# Changing a minibinder against ribosomal protein uL18

The target is large ribosomal subunit protein uL18 from Actinomycetes, possibly a single domain of it: MVGTPQRPRLVVTRSQRHVFVQIVDDSKGITLASASTMEKDLRAASETKSDKARSVGALVAERAKAAGIDAVVFDRGGNKYHGRVAAVADGAREAGLTL

The starting binder has 89 residues: SREEEEALSDALVYARMLKKHPNYSPSAQEFVRGQLKELIDMMGEEIGFPEADVRELKRMASEAKDVRELARIAEEAYLRLRRWVRARQ

Computed backbone of the complex, before any changes:
């Protein structure tokens, strides 16, 4: 799956307990923004894994917009579109990112 | 233990992610530097990874010039953690 400069790729990666998200401009091979549930504030929060994933989606969307990006192509990273992966997408949409 | 398995999973996945996409914008690079330090702190805080290793790896992360170096440090952190966990089994 390949994004464009106008719609970079939002990539989701999971470990056993965390979700990592990157926004990648495939034309330049550069990651423009990133967020994860491993961030200090999210690690400390008492939220569920799904709620934290939603927060990560919102965070990366905010960081993407600060970098001039308002639309992305969602890349599930081989994961099914449910659970924490879907929560990331929901959070990104809620924060105003088109995907 | 479960906590050790989870920490190993985090370290391995993060190292692989950085290796796959080693080029970051300047602001995203600084975010990654901070996240790598947070990962290393987590290893010490949650499962008792040796303080000397935590300090050394964090110093290396602070001195790293780009994400390529940060990725090597993340891989080293994973390898040290794996070795330490196995030595305790």
């Amino acid at each position: 799956m390949v994004g464009t400069p106008q719609r970079p790729r939002l990539v989701v990666t999971r470990s056993q307990r965390h979700v990592f998200v990157q926004i990648v401009d495939d034309s330049k091979g550069i990651t423009l923004a990133s967020a994860s549930t491993m961030e200090k504030d999210l690690r400390a929060a008492s939220e569920t894994k799904s709620d934290k994933a939603r927060s990560v989606g919102a965070l990366v969307a905010e960081r993407a917009k600060a970098a001039g990006i308002d639309a992305v192509v969602f890349d599930r990273g081989g994961n099914k579109y449910h659970g924490r992966v879907a929560a990331v997408a929901d959070g990104a949409r809620e924060a105003g990112l088109t995907l | 233990s479960r906590e050790e398995e989870e920490a190993l999973s985090d370290a391995l996945v993060y190292a692989r992610m950085l290796k796959k996409h080693p080029n970051y914008s300047p602001s995203a690079q600084e975010f990654v530097r901070g996240q790598l330090k947070e990962l290393i702190d987590m290893m010490g805080e949650e499962i008792g990874f040796p303080e000397a290793d935590v300090r050394e790896l964090k110093r290396m992360a602070s001195e790293a010039k780009d994400v390529r170096e940060l990725a090597r440090i993340a891989e080293e952190a994973y390898l040290r953690l794996r070795r330490w966990v196995r030595a305790r089994q």

The site is a set of target strands, including F20, Q22 and I30 to S36, flanked by loops carrying R17 and M38 and a helix carrying K40 and R43. The binder meets it with two helices and their connecting loop.

All structures here are computed, and every statement about binding is a prediction from scoring the modeled interface. Each step is compared with the reference, the best design so far.

## Step 1: M17K and E38F

Together, M17K in helix 1 and E38F in helix 2 are predicted to diminish binding greatly. Binder M17 lies against target F20 and Q22, while E38 forms a salt bridge with target R43. The binder now docks differently, with K17 grazing target G77 and F38 against H18, V19, F20, S36 and M38. Neither change can be blamed alone.

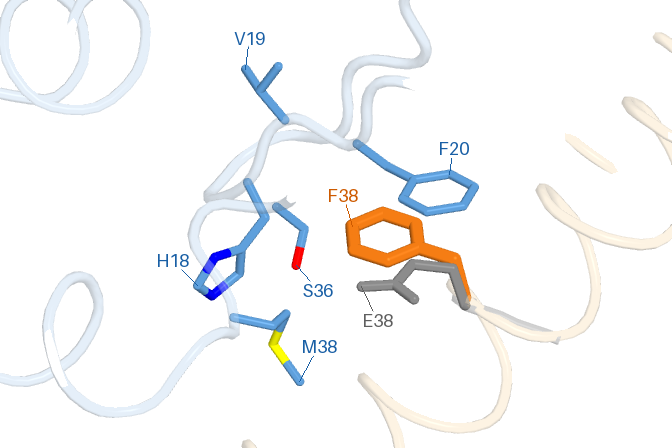
E38F near target H18, V19, F20, S36 and M38, with the old binder laid onto the new pose, the old side chain gray, the new orange and target residues blue. Only one of the repeated predictions is pictured each time, with dashes for its possible hydrogen bonds; the text counts only contacts that most of the models share.

## Step 2: V13D

With V13D in helix 1, predicted affinity falls sharply. The valine packs against target R14, S15 and F20. Aspartate gains a hydrogen bond to S15, but binder D10 loses its own, and S9 leaves target Q16. Placing a charge against the F20 ring probably costs more than the new bond repays.

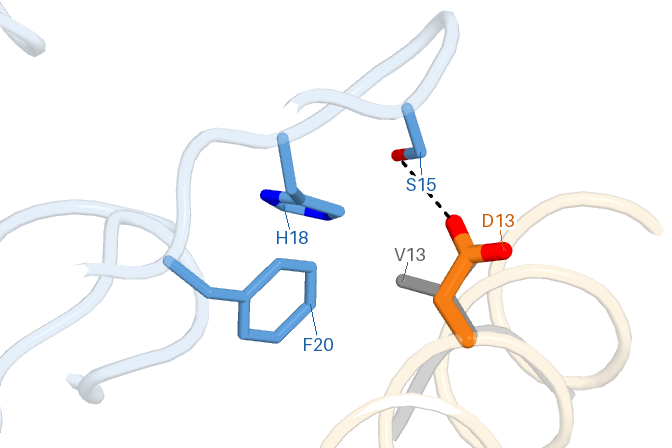
V13D beside target S15, H18 and F20, with the old binder laid onto the new pose.

## Step 3: M42F and E46L

The helix 2 pair M42F and E46L is far inferior by the score. F42 keeps the methionine's contact with target R43 but not R17, and L46 cannot replace the glutamate's salt bridges to both arginines. Binder D10 also loses R17. Weakened charge pairing is a plausible cause, though the changes are not separated.

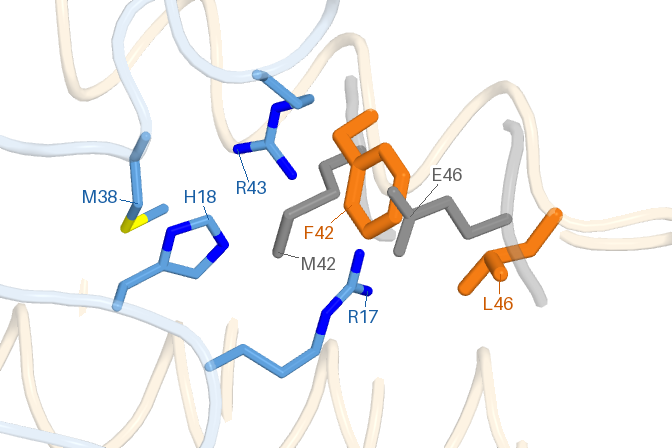
M42F and E46L with target R17, H18, M38 and R43.

## Step 4: N23R and E38M

Predicted binding is weaker with N23R in the loop and E38M. R23 keeps the existing contacts with target I30 and T31 and adds a hydrogen bond to the K28 backbone. The new methionine touches target R43 without a salt bridge, and binder E6 loses its bridge to R17. Either change could be responsible.

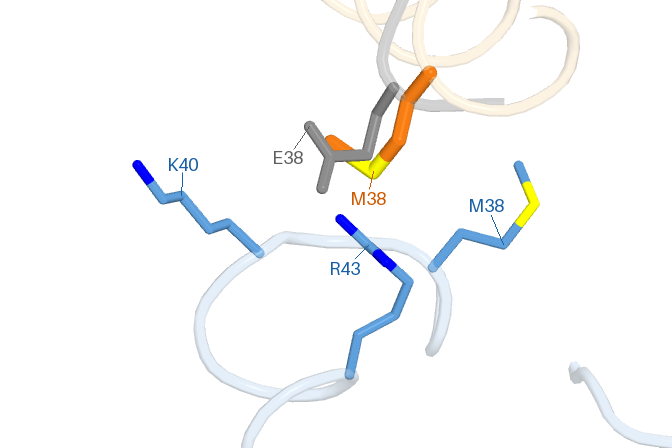
E38M beside target M38, K40 and R43.

## Step 5: H21Q

The loop change H21Q is predicted to boost binding. Histidine only brushes the target, whereas glutamine hydrogen-bonds to the backbone of target G29, as binder N23 now does too. A better anchored loop seems to outweigh the contacts lost along helix 2. Q21 enters the reference.

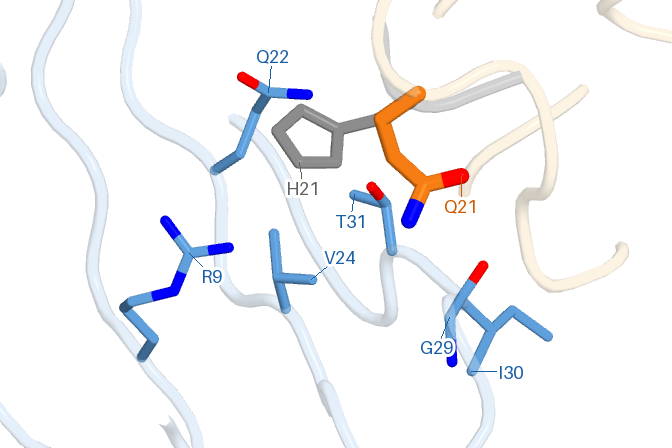
H21Q among target R9, Q22, V24, G29, I30 and T31.

## Step 6: E38Y

E38Y leaves predicted affinity about level. Tyrosine gives up the salt bridge to target R43 and rests on M38 and K40, while binder Q21 moves its hydrogen bond from target G29 to T31. The bridge is apparently dispensable here, but the reference keeps E38.

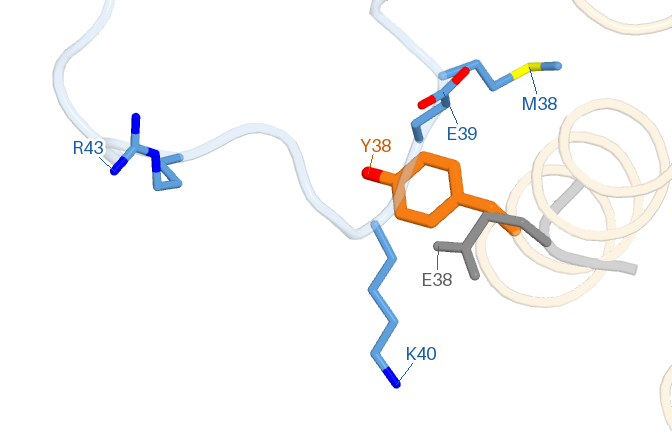
E38Y with target M38, E39, K40 and R43.

## Step 7: E38K

Predicted binding is much weaker with E38K. A positive charge now sits close to target R43 where a negative one paired with it, and binder E6 loses its bridge to R17. Repulsion would explain why lysine fares worse than neutral tyrosine.

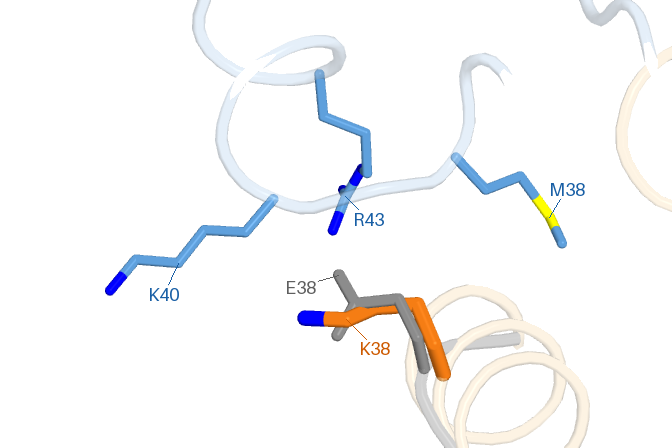
E38K near target M38, K40 and R43.

## Step 8: S9D and N23H

With S9D in helix 1 and N23H in the loop, predicted affinity rises. D9 keeps the hydrogen bond to the target Q16 backbone and adds packing on S15. H23 retains target I30 and T31 but drops the bond to G29. Binder F31 shifts from target S34 and A35 to R63. Both changes are carried forward, their separate contributions unknown.

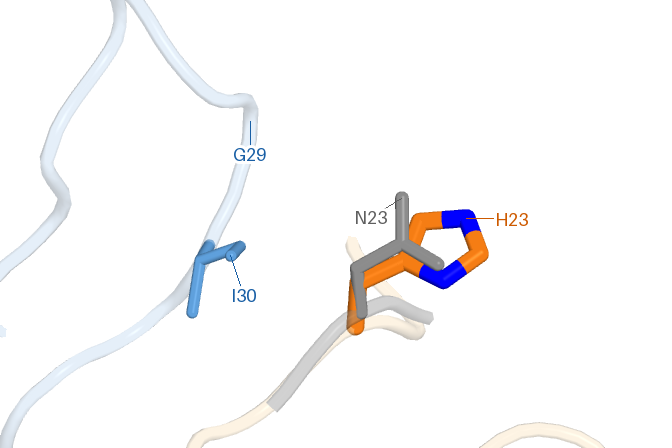
N23H beside target G29 and I30.

## Step 9: F31Y

F31Y in helix 2 makes little difference to the score. The ring leaves target R63 for S34, A35 and E39, and the tyrosine hydrogen-bonds to E39 and the S36 backbone. Binder S25 and A28 lose contacts, perhaps offsetting the gain. F31 stays.

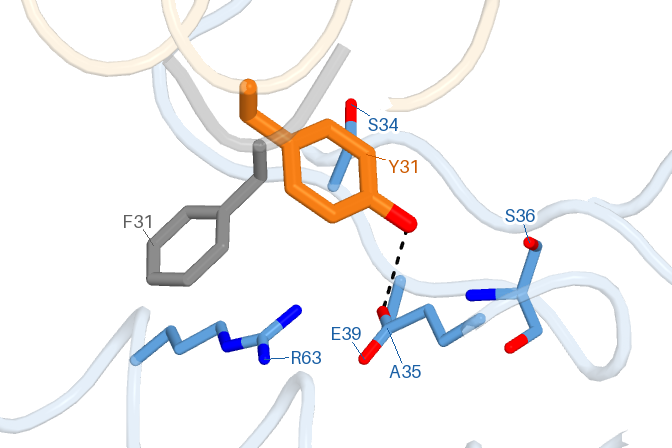
F31Y with target S34, A35, S36, E39 and R63.

## Step 10: E38A

Predicted binding is essentially unchanged by E38A. Alanine touches target M38 and E39 but no longer reaches K40 or R43, while binder Q35 gains a hydrogen bond to target S34. Evidently neither length nor negative charge is required here. The reference stands.

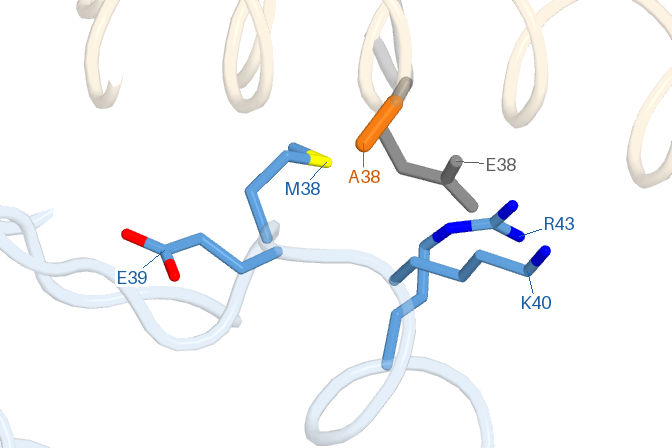
E38A near target M38, E39, K40 and R43.

## Step 11: E38K

On the current reference, E38K is predicted to diminish binding severely. Lysine makes only glancing contact with target M38, E39, K40 and R43, and the bridge from binder E6 to target R17 disappears again. Since alanine is tolerated, the added positive charge is a likelier cause than the missing glutamate.

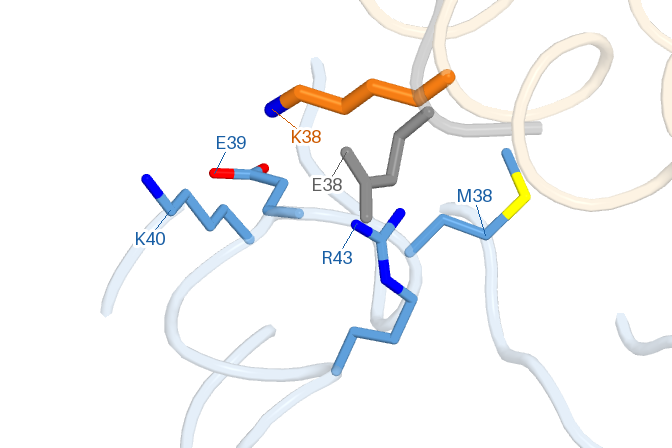
E38K with target M38, E39, K40 and R43.

## Step 12: D10E

D10E in helix 1 scores about level with the reference. The longer acid keeps the salt bridge to target R17 and trades a hydrogen bond with S15 for packing on H18. Charge seems to matter more than reach, and D10 remains.

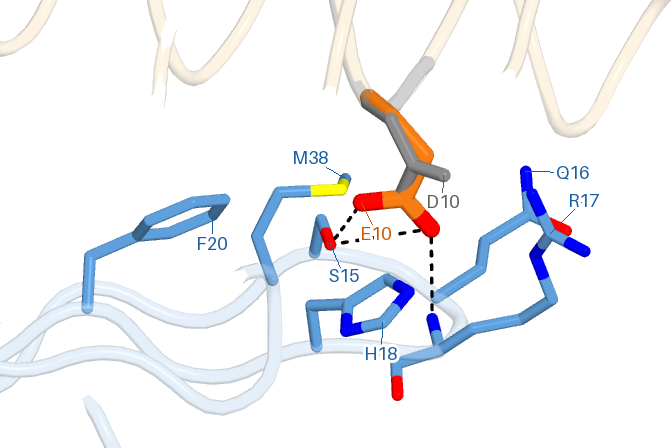
D10E among target S15, Q16, R17, H18, F20 and M38.

## Step 13: E46D

Predicted affinity holds steady with E46D. Glutamate bridges target R17 and R43, while the shorter aspartate pairs only with R17. One bridge appears sufficient from this position, and the change is not kept.

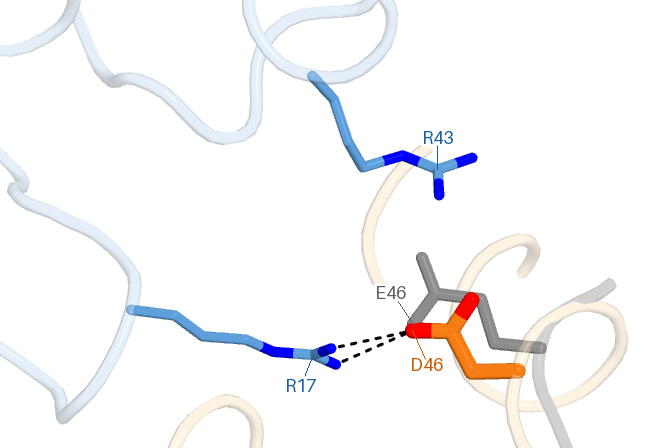
E46D with target R17 and R43.

## Step 14: Y14F

Y14F in helix 1 is superior by the score. Both rings pack on target F20, and the only new contact is a hydrogen bond from binder Q35 to target S34. Removing the hydroxyl may spare the cost of burying a polar group, though the contacts do not settle this. F14 joins the reference.

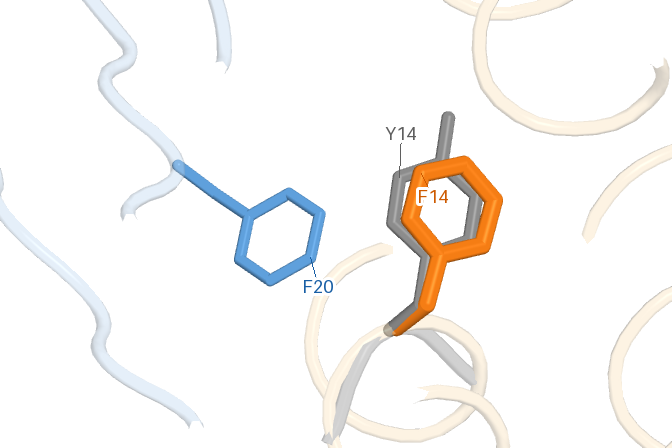
Y14F against target F20.

## Step 15: E38K

With F14 in place, E38K makes predicted affinity fall. Lysine touches only target M38, and binder E45 and E46 both lose their salt bridges to R43. The penalty is smaller than before, but again suggests that a positive charge disturbs this basic patch.

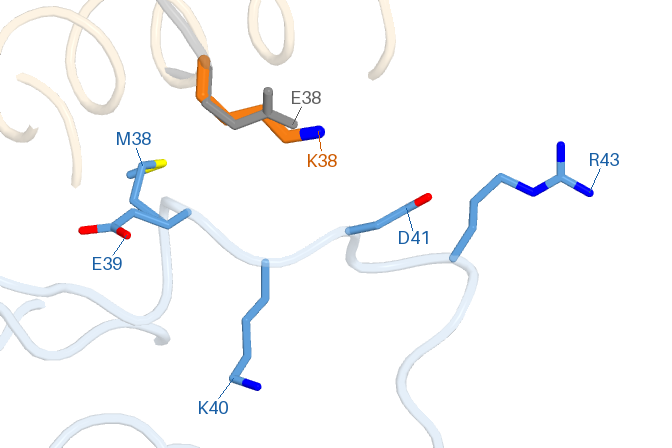
E38K near target M38, E39, K40, D41 and R43.

## Step 16: Q21L

Q21L is inferior by the score. Leucine packs on target Q22 and V24, but its side chain cannot hydrogen-bond to G29. Binder Y24 and S25 also lose their bonds to target Q22 and L32. Glutamine probably helps hold the loop in register, which nonpolar contact does not replace.

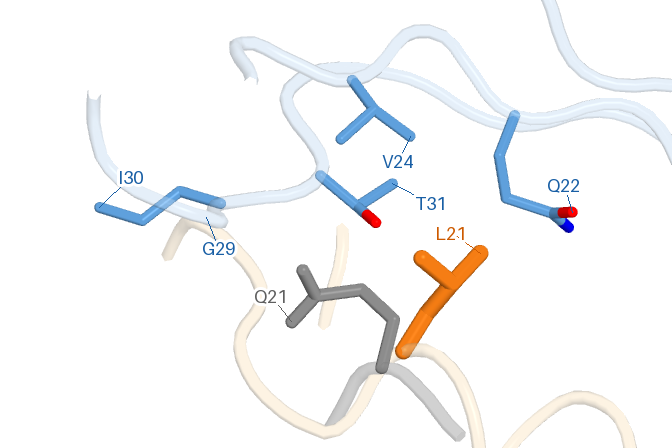
Q21L with target Q22, V24, G29, I30 and T31.

## Step 17: E38N

Predicted binding becomes far weaker with E38N. Asparagine hydrogen-bonds to the target M38 backbone and touches K40 but loses R43, while binder D10, A28 and Q35 each shed a contact. Alanine and tyrosine forgo the salt bridge without penalty, so the contacts leave this large drop unexplained.

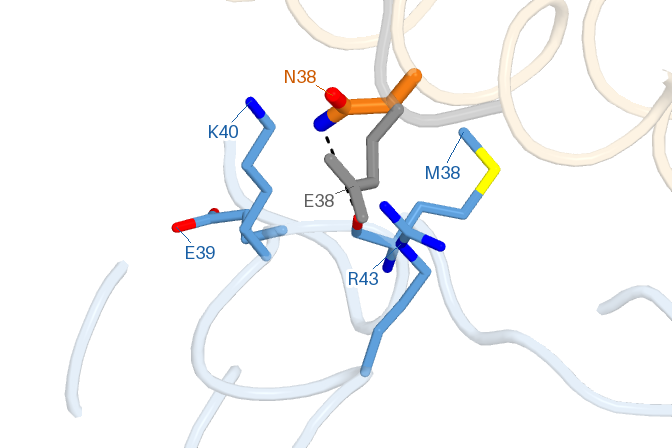
E38N beside target M38, E39, K40 and R43.

## Step 18: A28L and F31A

Combining A28L and F31A in helix 2 is predicted to diminish binding. L28 adds target L32 to its contacts with T31 and A33, but A31 has no stable partner where phenylalanine met R63. Binder S25 and Q35 lose hydrogen bonds too. Crowding at 28, the missing ring, or both could be at fault.

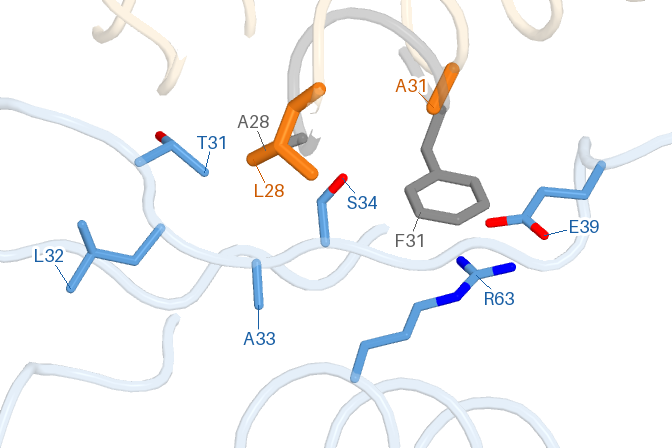
A28L and F31A with target T31, L32, A33, S34, E39 and R63.

## The final design

The best design is the one from step 14, carrying S9D, Y14F, H21Q and N23H: SREEEEALDDALVFARMLKKQPHYSPSAQEFVRGQLKELIDMMGEEIGFPEADVRELKRMASEAKDVRELARIAEEAYLRLRRWVRARQ

It is far superior to the start by the score, and its interface is predicted with confidence.

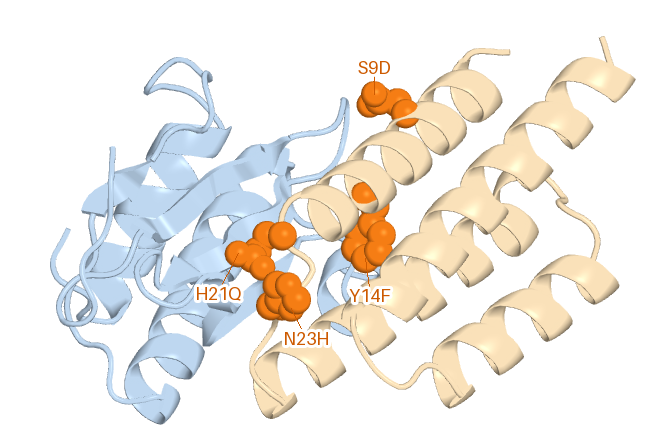
The final complex, with the target pale blue, the binder pale orange and side chains that differ from the start as orange spheres.

## What this target wants

The predictions favor a nonpolar patch over target F20, formed by binder V13, F14 and M17, with phenylalanine preferred to tyrosine at 14. In the loop they favor glutamine at 21, bonding to the target G29 backbone, while H23 and S25 pair backbone to backbone with target T31. D9 and H23 are supported only as a pair.

Acidic side chains at binder 6, 10, 38, 45 and 46 meet target R17 and R43, and either acid serves at 10 or 46. Along helix 2, either phenylalanine or tyrosine suits 31, and Q35 hydrogen-bonds to target S34, S36 and E39. Position 38 accepts glutamate, alanine or tyrosine.

The predictions argue against lysine or asparagine at 38, aspartate at 13 and leucine at 21. The four paired changes that lose ground are also best avoided, although their individual members are not shown to be at fault.